The surface that the binder covered on this target, an HTH marR-type domain-containing protein from Alphaproteobacteria, was largely helical. Hydrophobic side chains from near both ends of the chain lay together there, bordered by charged residues and a short loop.

Target sequence: MDQAPIIPLLEAIELFKCSTPMFQSKFDYAILVLVAGAERRSEDCTMTQIQRRLGVSYPTARRAIQRLVDVKIVKISSSQEDSRSTCLVFTENGRQKFGQFADQVSLEFTRLKPVLSA

Starting minibinder, 77 residues: DWSKKDALKLLKMLMNYIKALIESSDDEEKNEAFSEAYDEVKEAYDEVKETPDESVDIEKVMERIIFFLFSVSNIIN

Structure prediction before any mutation:
């Protein structure tokens, strides 16, 4: 199989990285997916949940989260269930940019499926 | 709708792409990182292949594929 079918997916990744220029960790996308899922379910996305779902140490999760906070795609808020716990939520800009990326990735997967089935 | 078969083909395609990147590069540090990424993708491929069709969580597999694409992109750049 030639590389041609995978290239549009990589280009979508590069476009998102350019529009959200502080993606440096392989966990950045995974963290944003967790935040988006929690928002959809109207649940808190806590740092403990992120650590568990990523399968990494707390310091590793904390560094990745701090990078995303520093670039203002997400922000830290207090948990509704436990005011001592912190959770991660999208900023308005972060929600818009991640949504645009998710839509583009979904489009590219849809375009790729017939090629895989051929 | 994506099937287990579709997901396996995409994972294999990514493995082949990483292998092609290694073969076209003489950068030992990047090639070691690409080899680690290849192994992670292969582990995911094997795991999905061994999972019964009705038990495969296609959405989670597709999320893992995007994760792998980010990893590869970060090695390239």
């Amino acid at each position: 199989m030639d590389q041609a079918p995978i290239i549009p997916l990589l280009e979508a990744i590069e476009l998102f990285k350019c529009s959200t220029p502080m993606f440096q960790s392989k966990f950045d996308y995974a963290i944003l997916v967790l935040v988006a899922g929690a928002e959809r379910r109207s649940e808190d996305c806590t740092m403990t949940q992120i650590q568990r779902r990523l399968g990494v140490s707390y310091p590793t999760a904390r560094r990745a989260i701090q990078r995303l906070v520093d670039v203002k795609i997400v922000k830290i808020s207090s948990s509704q269930e436990d005011s001592r716990s912190t959770c991660l939520v999208f900023t308005e800009n972060g929600r818009q940019k991640f949504g645009q990326f998710a839509d583009q990735v979904s489009l590219e997967f849809t375009r790729l499926k017939p090629v895989l089935s051929a | 709708d994506w099937s287990k078969k579709d997901a396996l083909k995409l994972l294999k395609m990514l493995m082949n792409y990483i292998k092609a990147l290694i073969e076209s590069s003489d950068d030992e540090e990047k090639n070691e990182a690409f080899s680690e990424a290849y192994d992670e993708v292969k582990e995911a491929y094997d795991e999905v292949k061994e999972t019964p069709d009705e038990s495969v969580d296609i959405e989670k597999v597709m999320e893992r594929i995007i994760f792998f694409l980010f990893s590869v992109s970060n090695i390239i750049n």

The binder began with its first helix against target I6, F109 and L116, and its third helix across target I13, Y29 and F101. All structures and outcomes here were computed rather than measured, with the effect of each change inferred from a predicted complex. Each mutant was made from, and compared with, the best design up to that point, called the reference. Changes always refer to binder residues.

With K9->R + L69->A + S73->N, predicted affinity was lower. Arginine kept the lysine's contacts with target L116. In the third helix, however, alanine hardly reached the hydrophobic patch of target I6, L9, L10 and I13 that leucine had covered. Asparagine traded serine's hydrogen bonds to target E14 and K17 for one to the L10 backbone. Either loss could have mattered.

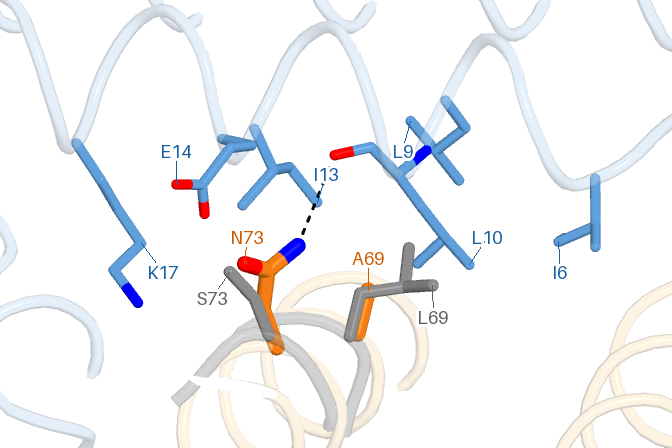
S73->N and L69->A near target I6, L10, I13, E14 and K17, with old side chains gray, new ones orange and target residues blue. Dashes in these pictures mark polar contacts in a single prediction; the description keeps to bonds found in a majority of the models.

The single change D6->S, in the first helix, weakened the modelled interaction. Aspartate had formed a salt bridge with target K113, whereas serine simply rested against target L116. That contact was apparently a poor substitute for the charge pair.

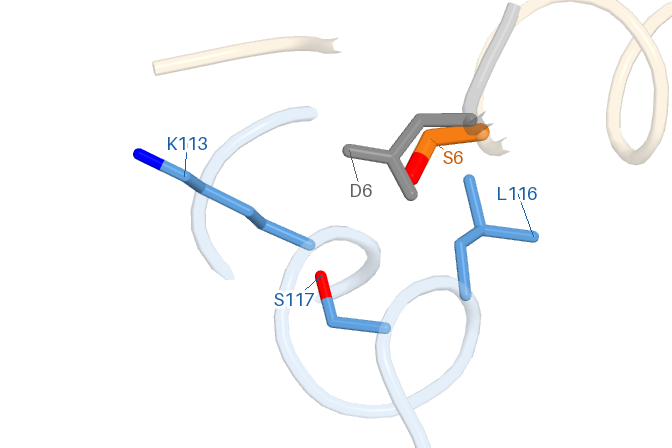
D6->S beside target K113, L116 and S117.

For A20->S + I66->W + F70->W, computed binding went down sharply. Binder I66 and F70 had fitted against target Y29 and its hydrophobic neighbours, while A20 only grazed target Q3. The mutant could not be placed reliably, so crowding by two tryptophans was a plausible but unconfirmed cause.

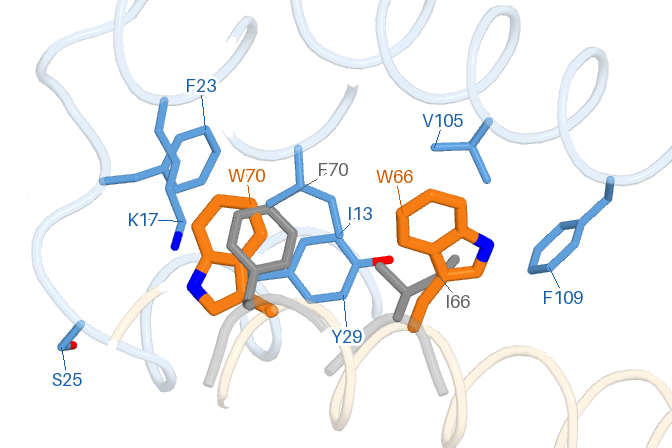
F70->W and I66->W among target I13, F23, Y29, V105 and F109.

K9->R + Y17->V + I66->V was expected to reduce affinity. Binder Y17 had covered target Q3, I6 and L10, and I66 had met target Y29, V105 and F109. The valines offered less surface for packing, but the predicted arrangement was too uncertain to show what they did.

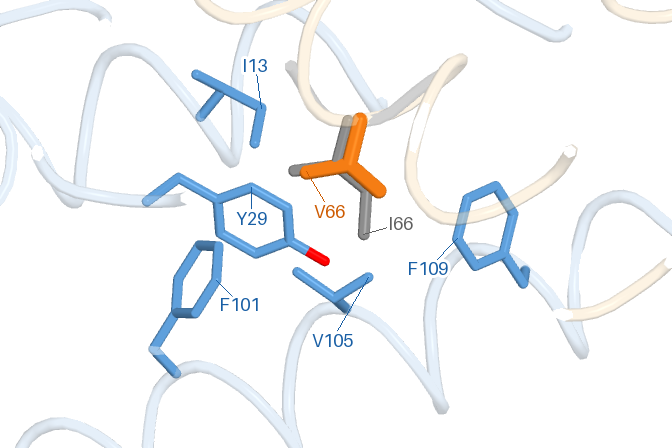
I66->V facing target Y29, F101, V105 and F109.

With N74->F, the modelled interaction got stronger. Near the end of the third helix, asparagine had hydrogen-bonded to target K17. The phenyl ring instead lay against target K17, K26 and the loop of F23, Q24 and S25. Lysines have long hydrocarbon stems, so even this polar-looking site could plausibly reward a broad nonpolar group. This mutant became the reference.

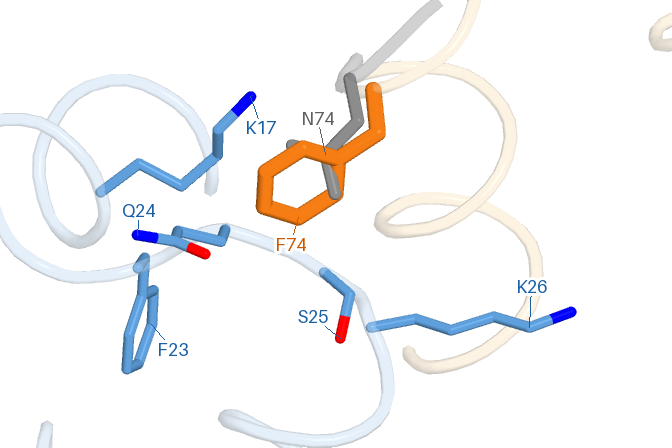
N74->F beside target K17, F23, Q24, S25 and K26.

For D1->S + V41->A + I66->T, predicted affinity was much higher. Position 1 still only brushed target K113, and position 41, in the second helix, had no lasting target contact. At 66, threonine kept target Y29 but exchanged V105 and F109 for F101, while binder I65 reached target F109 and binder F67 reached target Y29. The smaller residue may have let the helix settle better, though its contribution was not isolated. All three changes were carried forward.

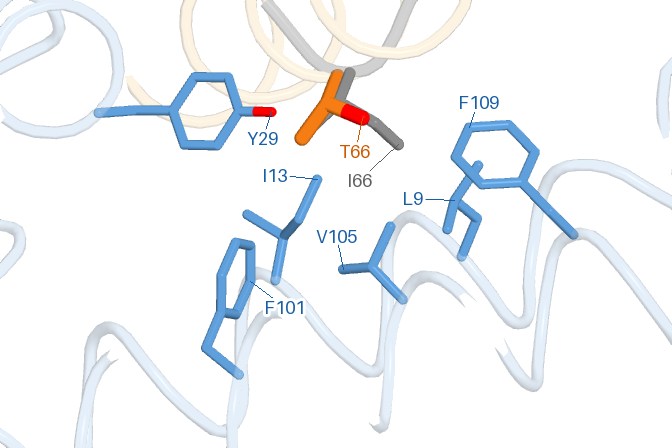
I66->T among target I13, Y29, F101, V105 and F109.

Y17->H + I65->Y + F74->T made the modelled interaction far weaker. The original residues had touched separate parts of the target: the region around I6, then F109, and the loop around Q24. No dependable complex emerged, leaving the damage unassigned.

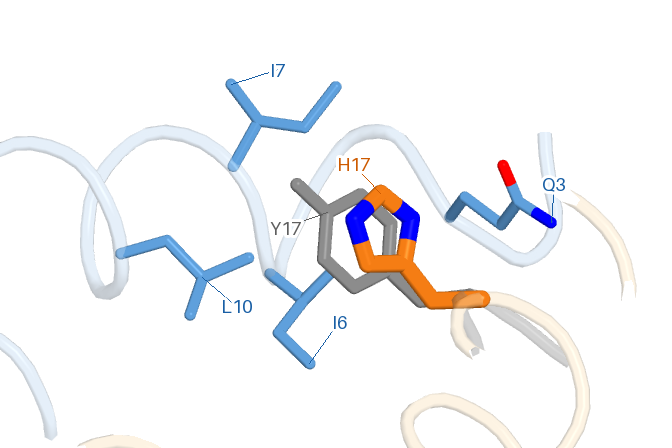
Y17->H near target Q3, I6, I7 and L10.

Computed binding went down with K9->R + F67->K + F70->M. Arginine lost the hydrogen bond to the backbone of target L116. Lysine at 67 kept target Y29 but gave up K26 and A30, and put a positive charge near that target lysine. Methionine retained the partners of F70, making it the least likely cause. A new salt bridge from binder E63 to target R40 did not compensate.

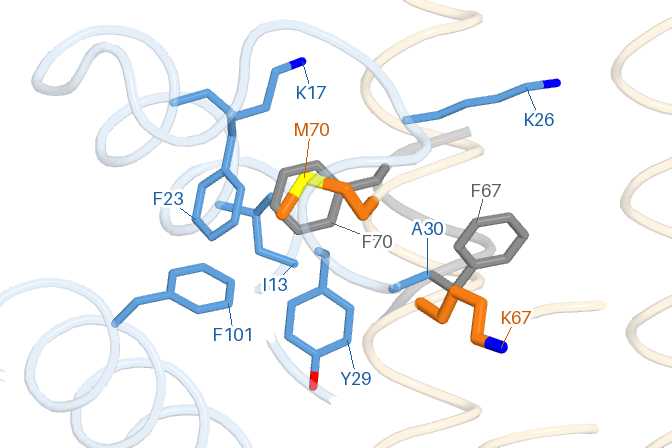
F70->M and F67->K against target I13, F23, K26, Y29 and A30.

S1->V + D6->E + F74->T was expected to reduce affinity greatly. Valine made a backbone hydrogen bond to target K113. Glutamate hydrogen-bonded to target S117 but, despite its charge, did not preserve the K113 salt bridge. Threonine replaced the ring's broad loop contact with a hydrogen bond to target K17, much like the earlier asparagine, which probably explained part of the drop.

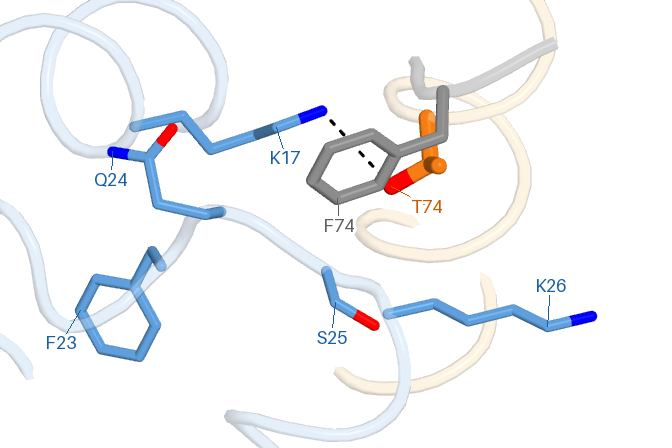
F74->T next to target K17, Q24, S25 and K26.

With T66->A alone, predicted affinity was much lower. Alanine still touched target Y29 but fell short of F101, and the distant salt bridge between binder D6 and target K113 disappeared. Smallness alone therefore seemed insufficient at 66, where threonine's extra methyl and hydroxyl groups may have filled the space better.

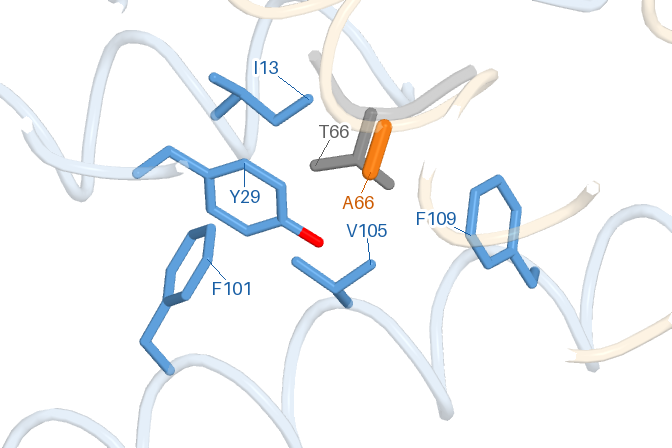
T66->A facing target I13, Y29 and F101.

M62->I left computed binding about the same. Either nonpolar side chain could lean from the third helix onto target F109. Elsewhere, binder W2 gained a hydrogen bond to that residue's backbone while binder T66 and L69 lost some packing, perhaps an even trade. The reference kept methionine.

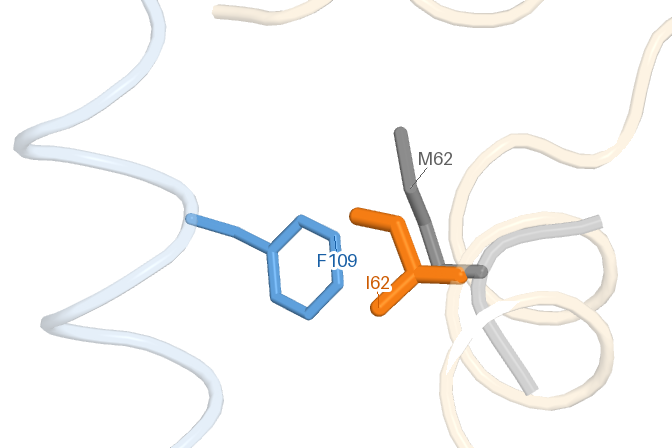
M62->I beside target F109.

For K19->Q + Y38->F + F70->M, predicted affinity was essentially unchanged. Positions 19 and 38 made no persistent contact with the target. Flexible, nonpolar methionine reached target I13, K17, F23, Y29 and F101 just as phenylalanine had, suggesting that this pocket did not require a ring. These changes were not adopted.

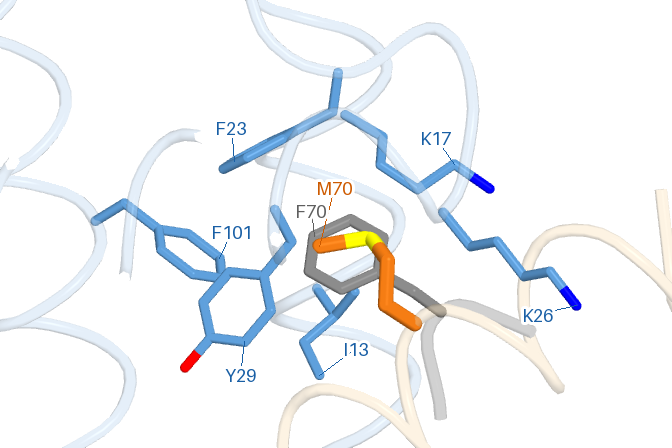
F70->M among target I13, K17, F23, Y29 and F101.

With L14->H + E63->V + F74->V, computed binding fell steeply. Contact became marginal at every site: binder 14 with target I6, binder 63 with target V33, and binder 74 with target K17 and the loop. Valine's short reach suggested that hydrophobicity alone was not enough at 74, although the other changes could have shared the blame.

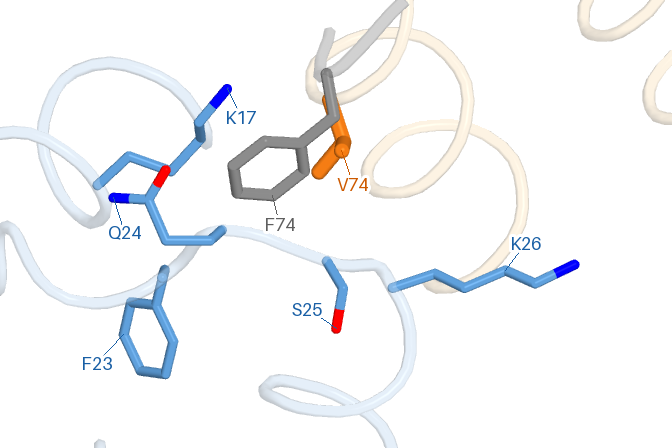
F74->V near target K17, Q24, S25 and K26.

K9->G + L10->V + M62->N gave a weaker modelled interaction. Glycine gave up the hydrogen bond and nearly all packing with target L116, and it also tends to destabilize helices. Valine touched target L112 and L116 but no longer reached I6 or F109. Asparagine stayed against target F109, so the visible losses lay in the first helix.

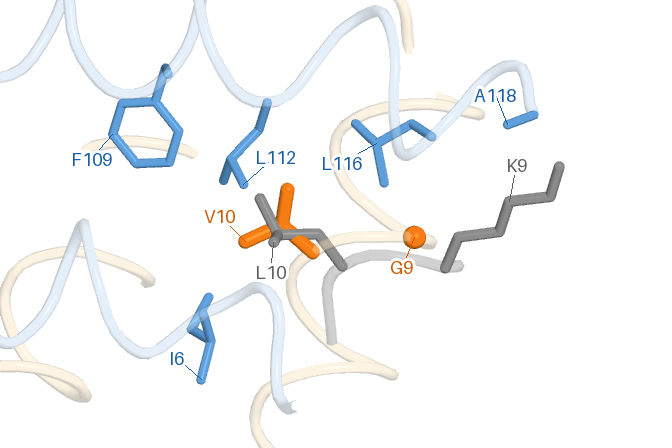
L10->V and K9->G by target I6, F109, L112 and L116.

The modelled interaction held about steady with K19->Q + S24->E + F70->M. Neither first-helix change engaged the target consistently, and methionine again occupied the pocket by target I13 and Y29, now touching K26 as well. The reference stayed as it was.

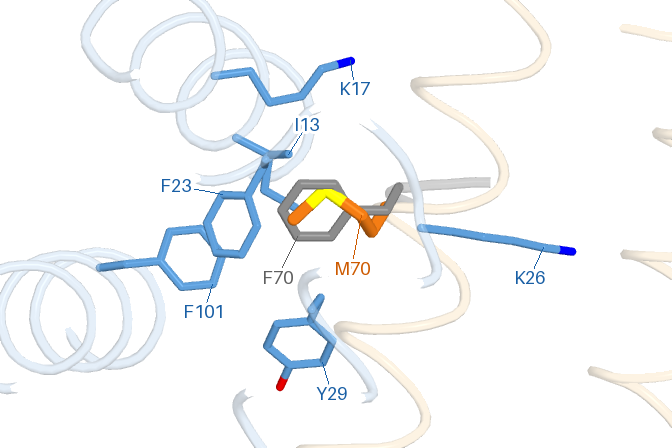
F70->M with target I13, F23, K26, Y29 and F101.

For K9->F + M62->I + F67->D, predicted affinity was lower. Phenylalanine rested on target L116 but could not supply lysine's hydrogen bond. Aspartate at 67, like lysine before it, kept target Y29 and lost K26 and A30. Since M62->I alone had made little difference, positions 9 and 67 were the likelier causes.

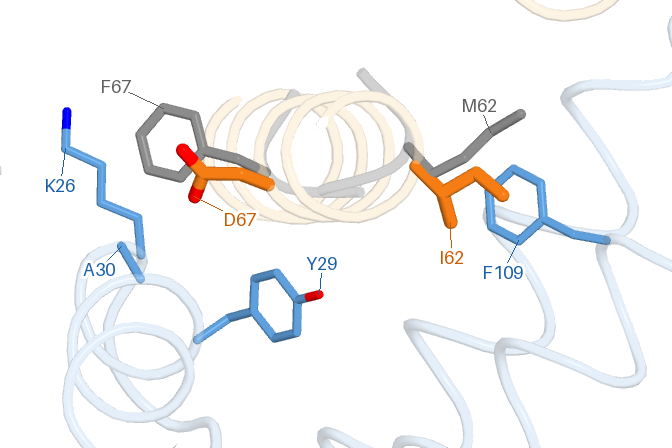
F67->D and M62->I near target K26, Y29, A30 and F109.

M13->E + Y17->A + S71->A was expected to reduce affinity. Glutamate kept target P5 but lost L116, bringing a charge to a nonpolar surface. Alanine at 17 left target Q3, I6, I7 and L10 largely uncovered. Position 71 only skimmed target K26 either way, which pointed to the first-helix changes.

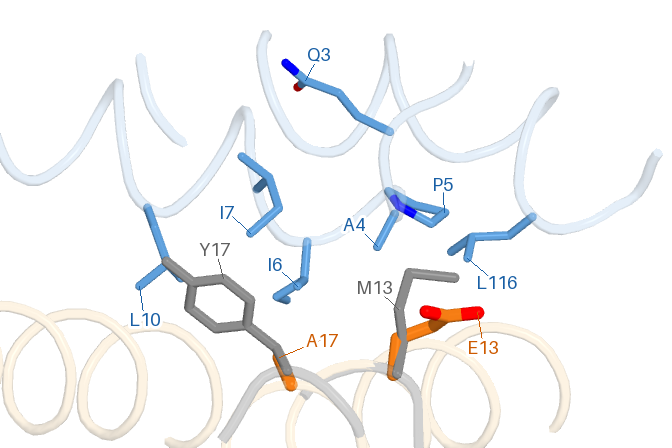
M13->E and Y17->A along target Q3, P5, I6, I7, L10 and L116.

With L69->F + F70->I + N77->F, computed binding went down. The ring at 69 gained target L10 and F109 but lost I13, and isoleucine at 70 missed target K17 and F23. Phenylalanine at the binder's end touched target E14 without hydrogen bonding, and binder S73 lost its bond to E14 too. Depriving that carboxylate of partners may have been costly.

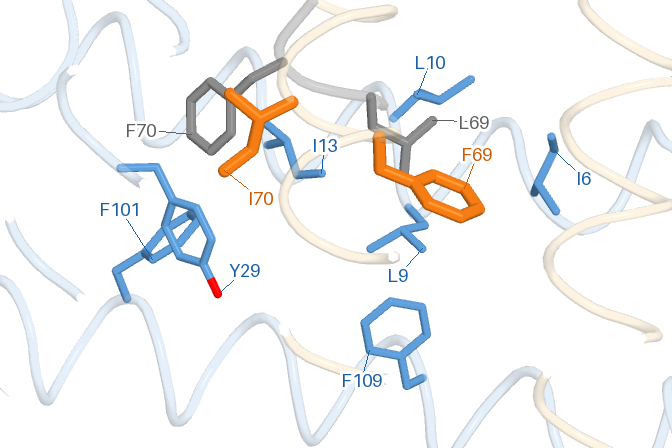
F70->I and L69->F among target I6, L9, L10, I13, Y29 and F109.

L10->F + I65->M + F70->M was expected to enhance affinity. The larger residue at 10 kept target I6, F109 and L112 and added L9. Methionine at 65 stayed on target F109, and methionine at 70 added target K26 to the existing pocket contacts. Binder W2 also gained a hydrogen bond to the backbone of target F109. Fuller hydrophobic packing was a reasonable explanation, though no single change could be credited. All three were kept.

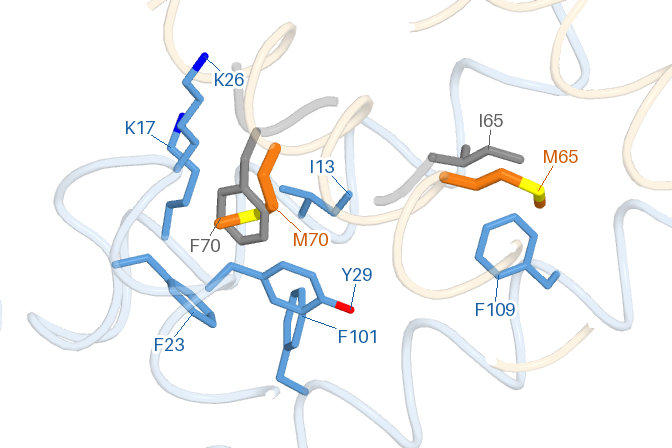
F70->M and I65->M against target I13, F23, K26, Y29, F101 and F109.

This last mutant was the best design overall, with far higher predicted affinity than the start. It carried D1->S + L10->F + V41->A + I65->M + I66->T + F70->M + N74->F.

Final sequence: SWSKKDALKFLKMLMNYIKALIESSDDEEKNEAFSEAYDEAKEAYDEVKETPDESVDIEKVMERMTFFLMSVSFIIN

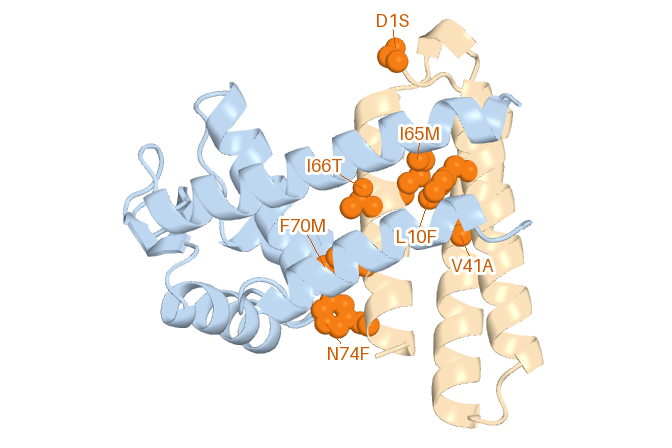
The whole final complex, with the target pale blue, the binder pale orange and side chains that differ from the start as orange spheres.

For this target, the predictions favored two binder helices bearing well-sized, mostly nonpolar side chains. Single changes gave the clearest evidence: phenylalanine at 74 against the target loop, threonine rather than alanine at 66 beside target Y29 and F101, and aspartate at 6 paired with target K113.

Combined changes suggested the rest. The binder's first helix did best with large side chains at 10, 13 and 17 around target I6, and lysine at 9 bonded to the backbone of target L116. Its third helix did best with nonpolar residues at 62 and 65 on target F109, phenylalanine at 67, leucine at 69, and methionine or phenylalanine at 70. Binder S73 and N77 supplied polar partners for target E14. The predictions argued against short replacements at 10, 17, 69 or 74, charges at 13 or 67, paired tryptophans at 66 and 70, and giving up the polar contacts that bordered the hydrophobic surface.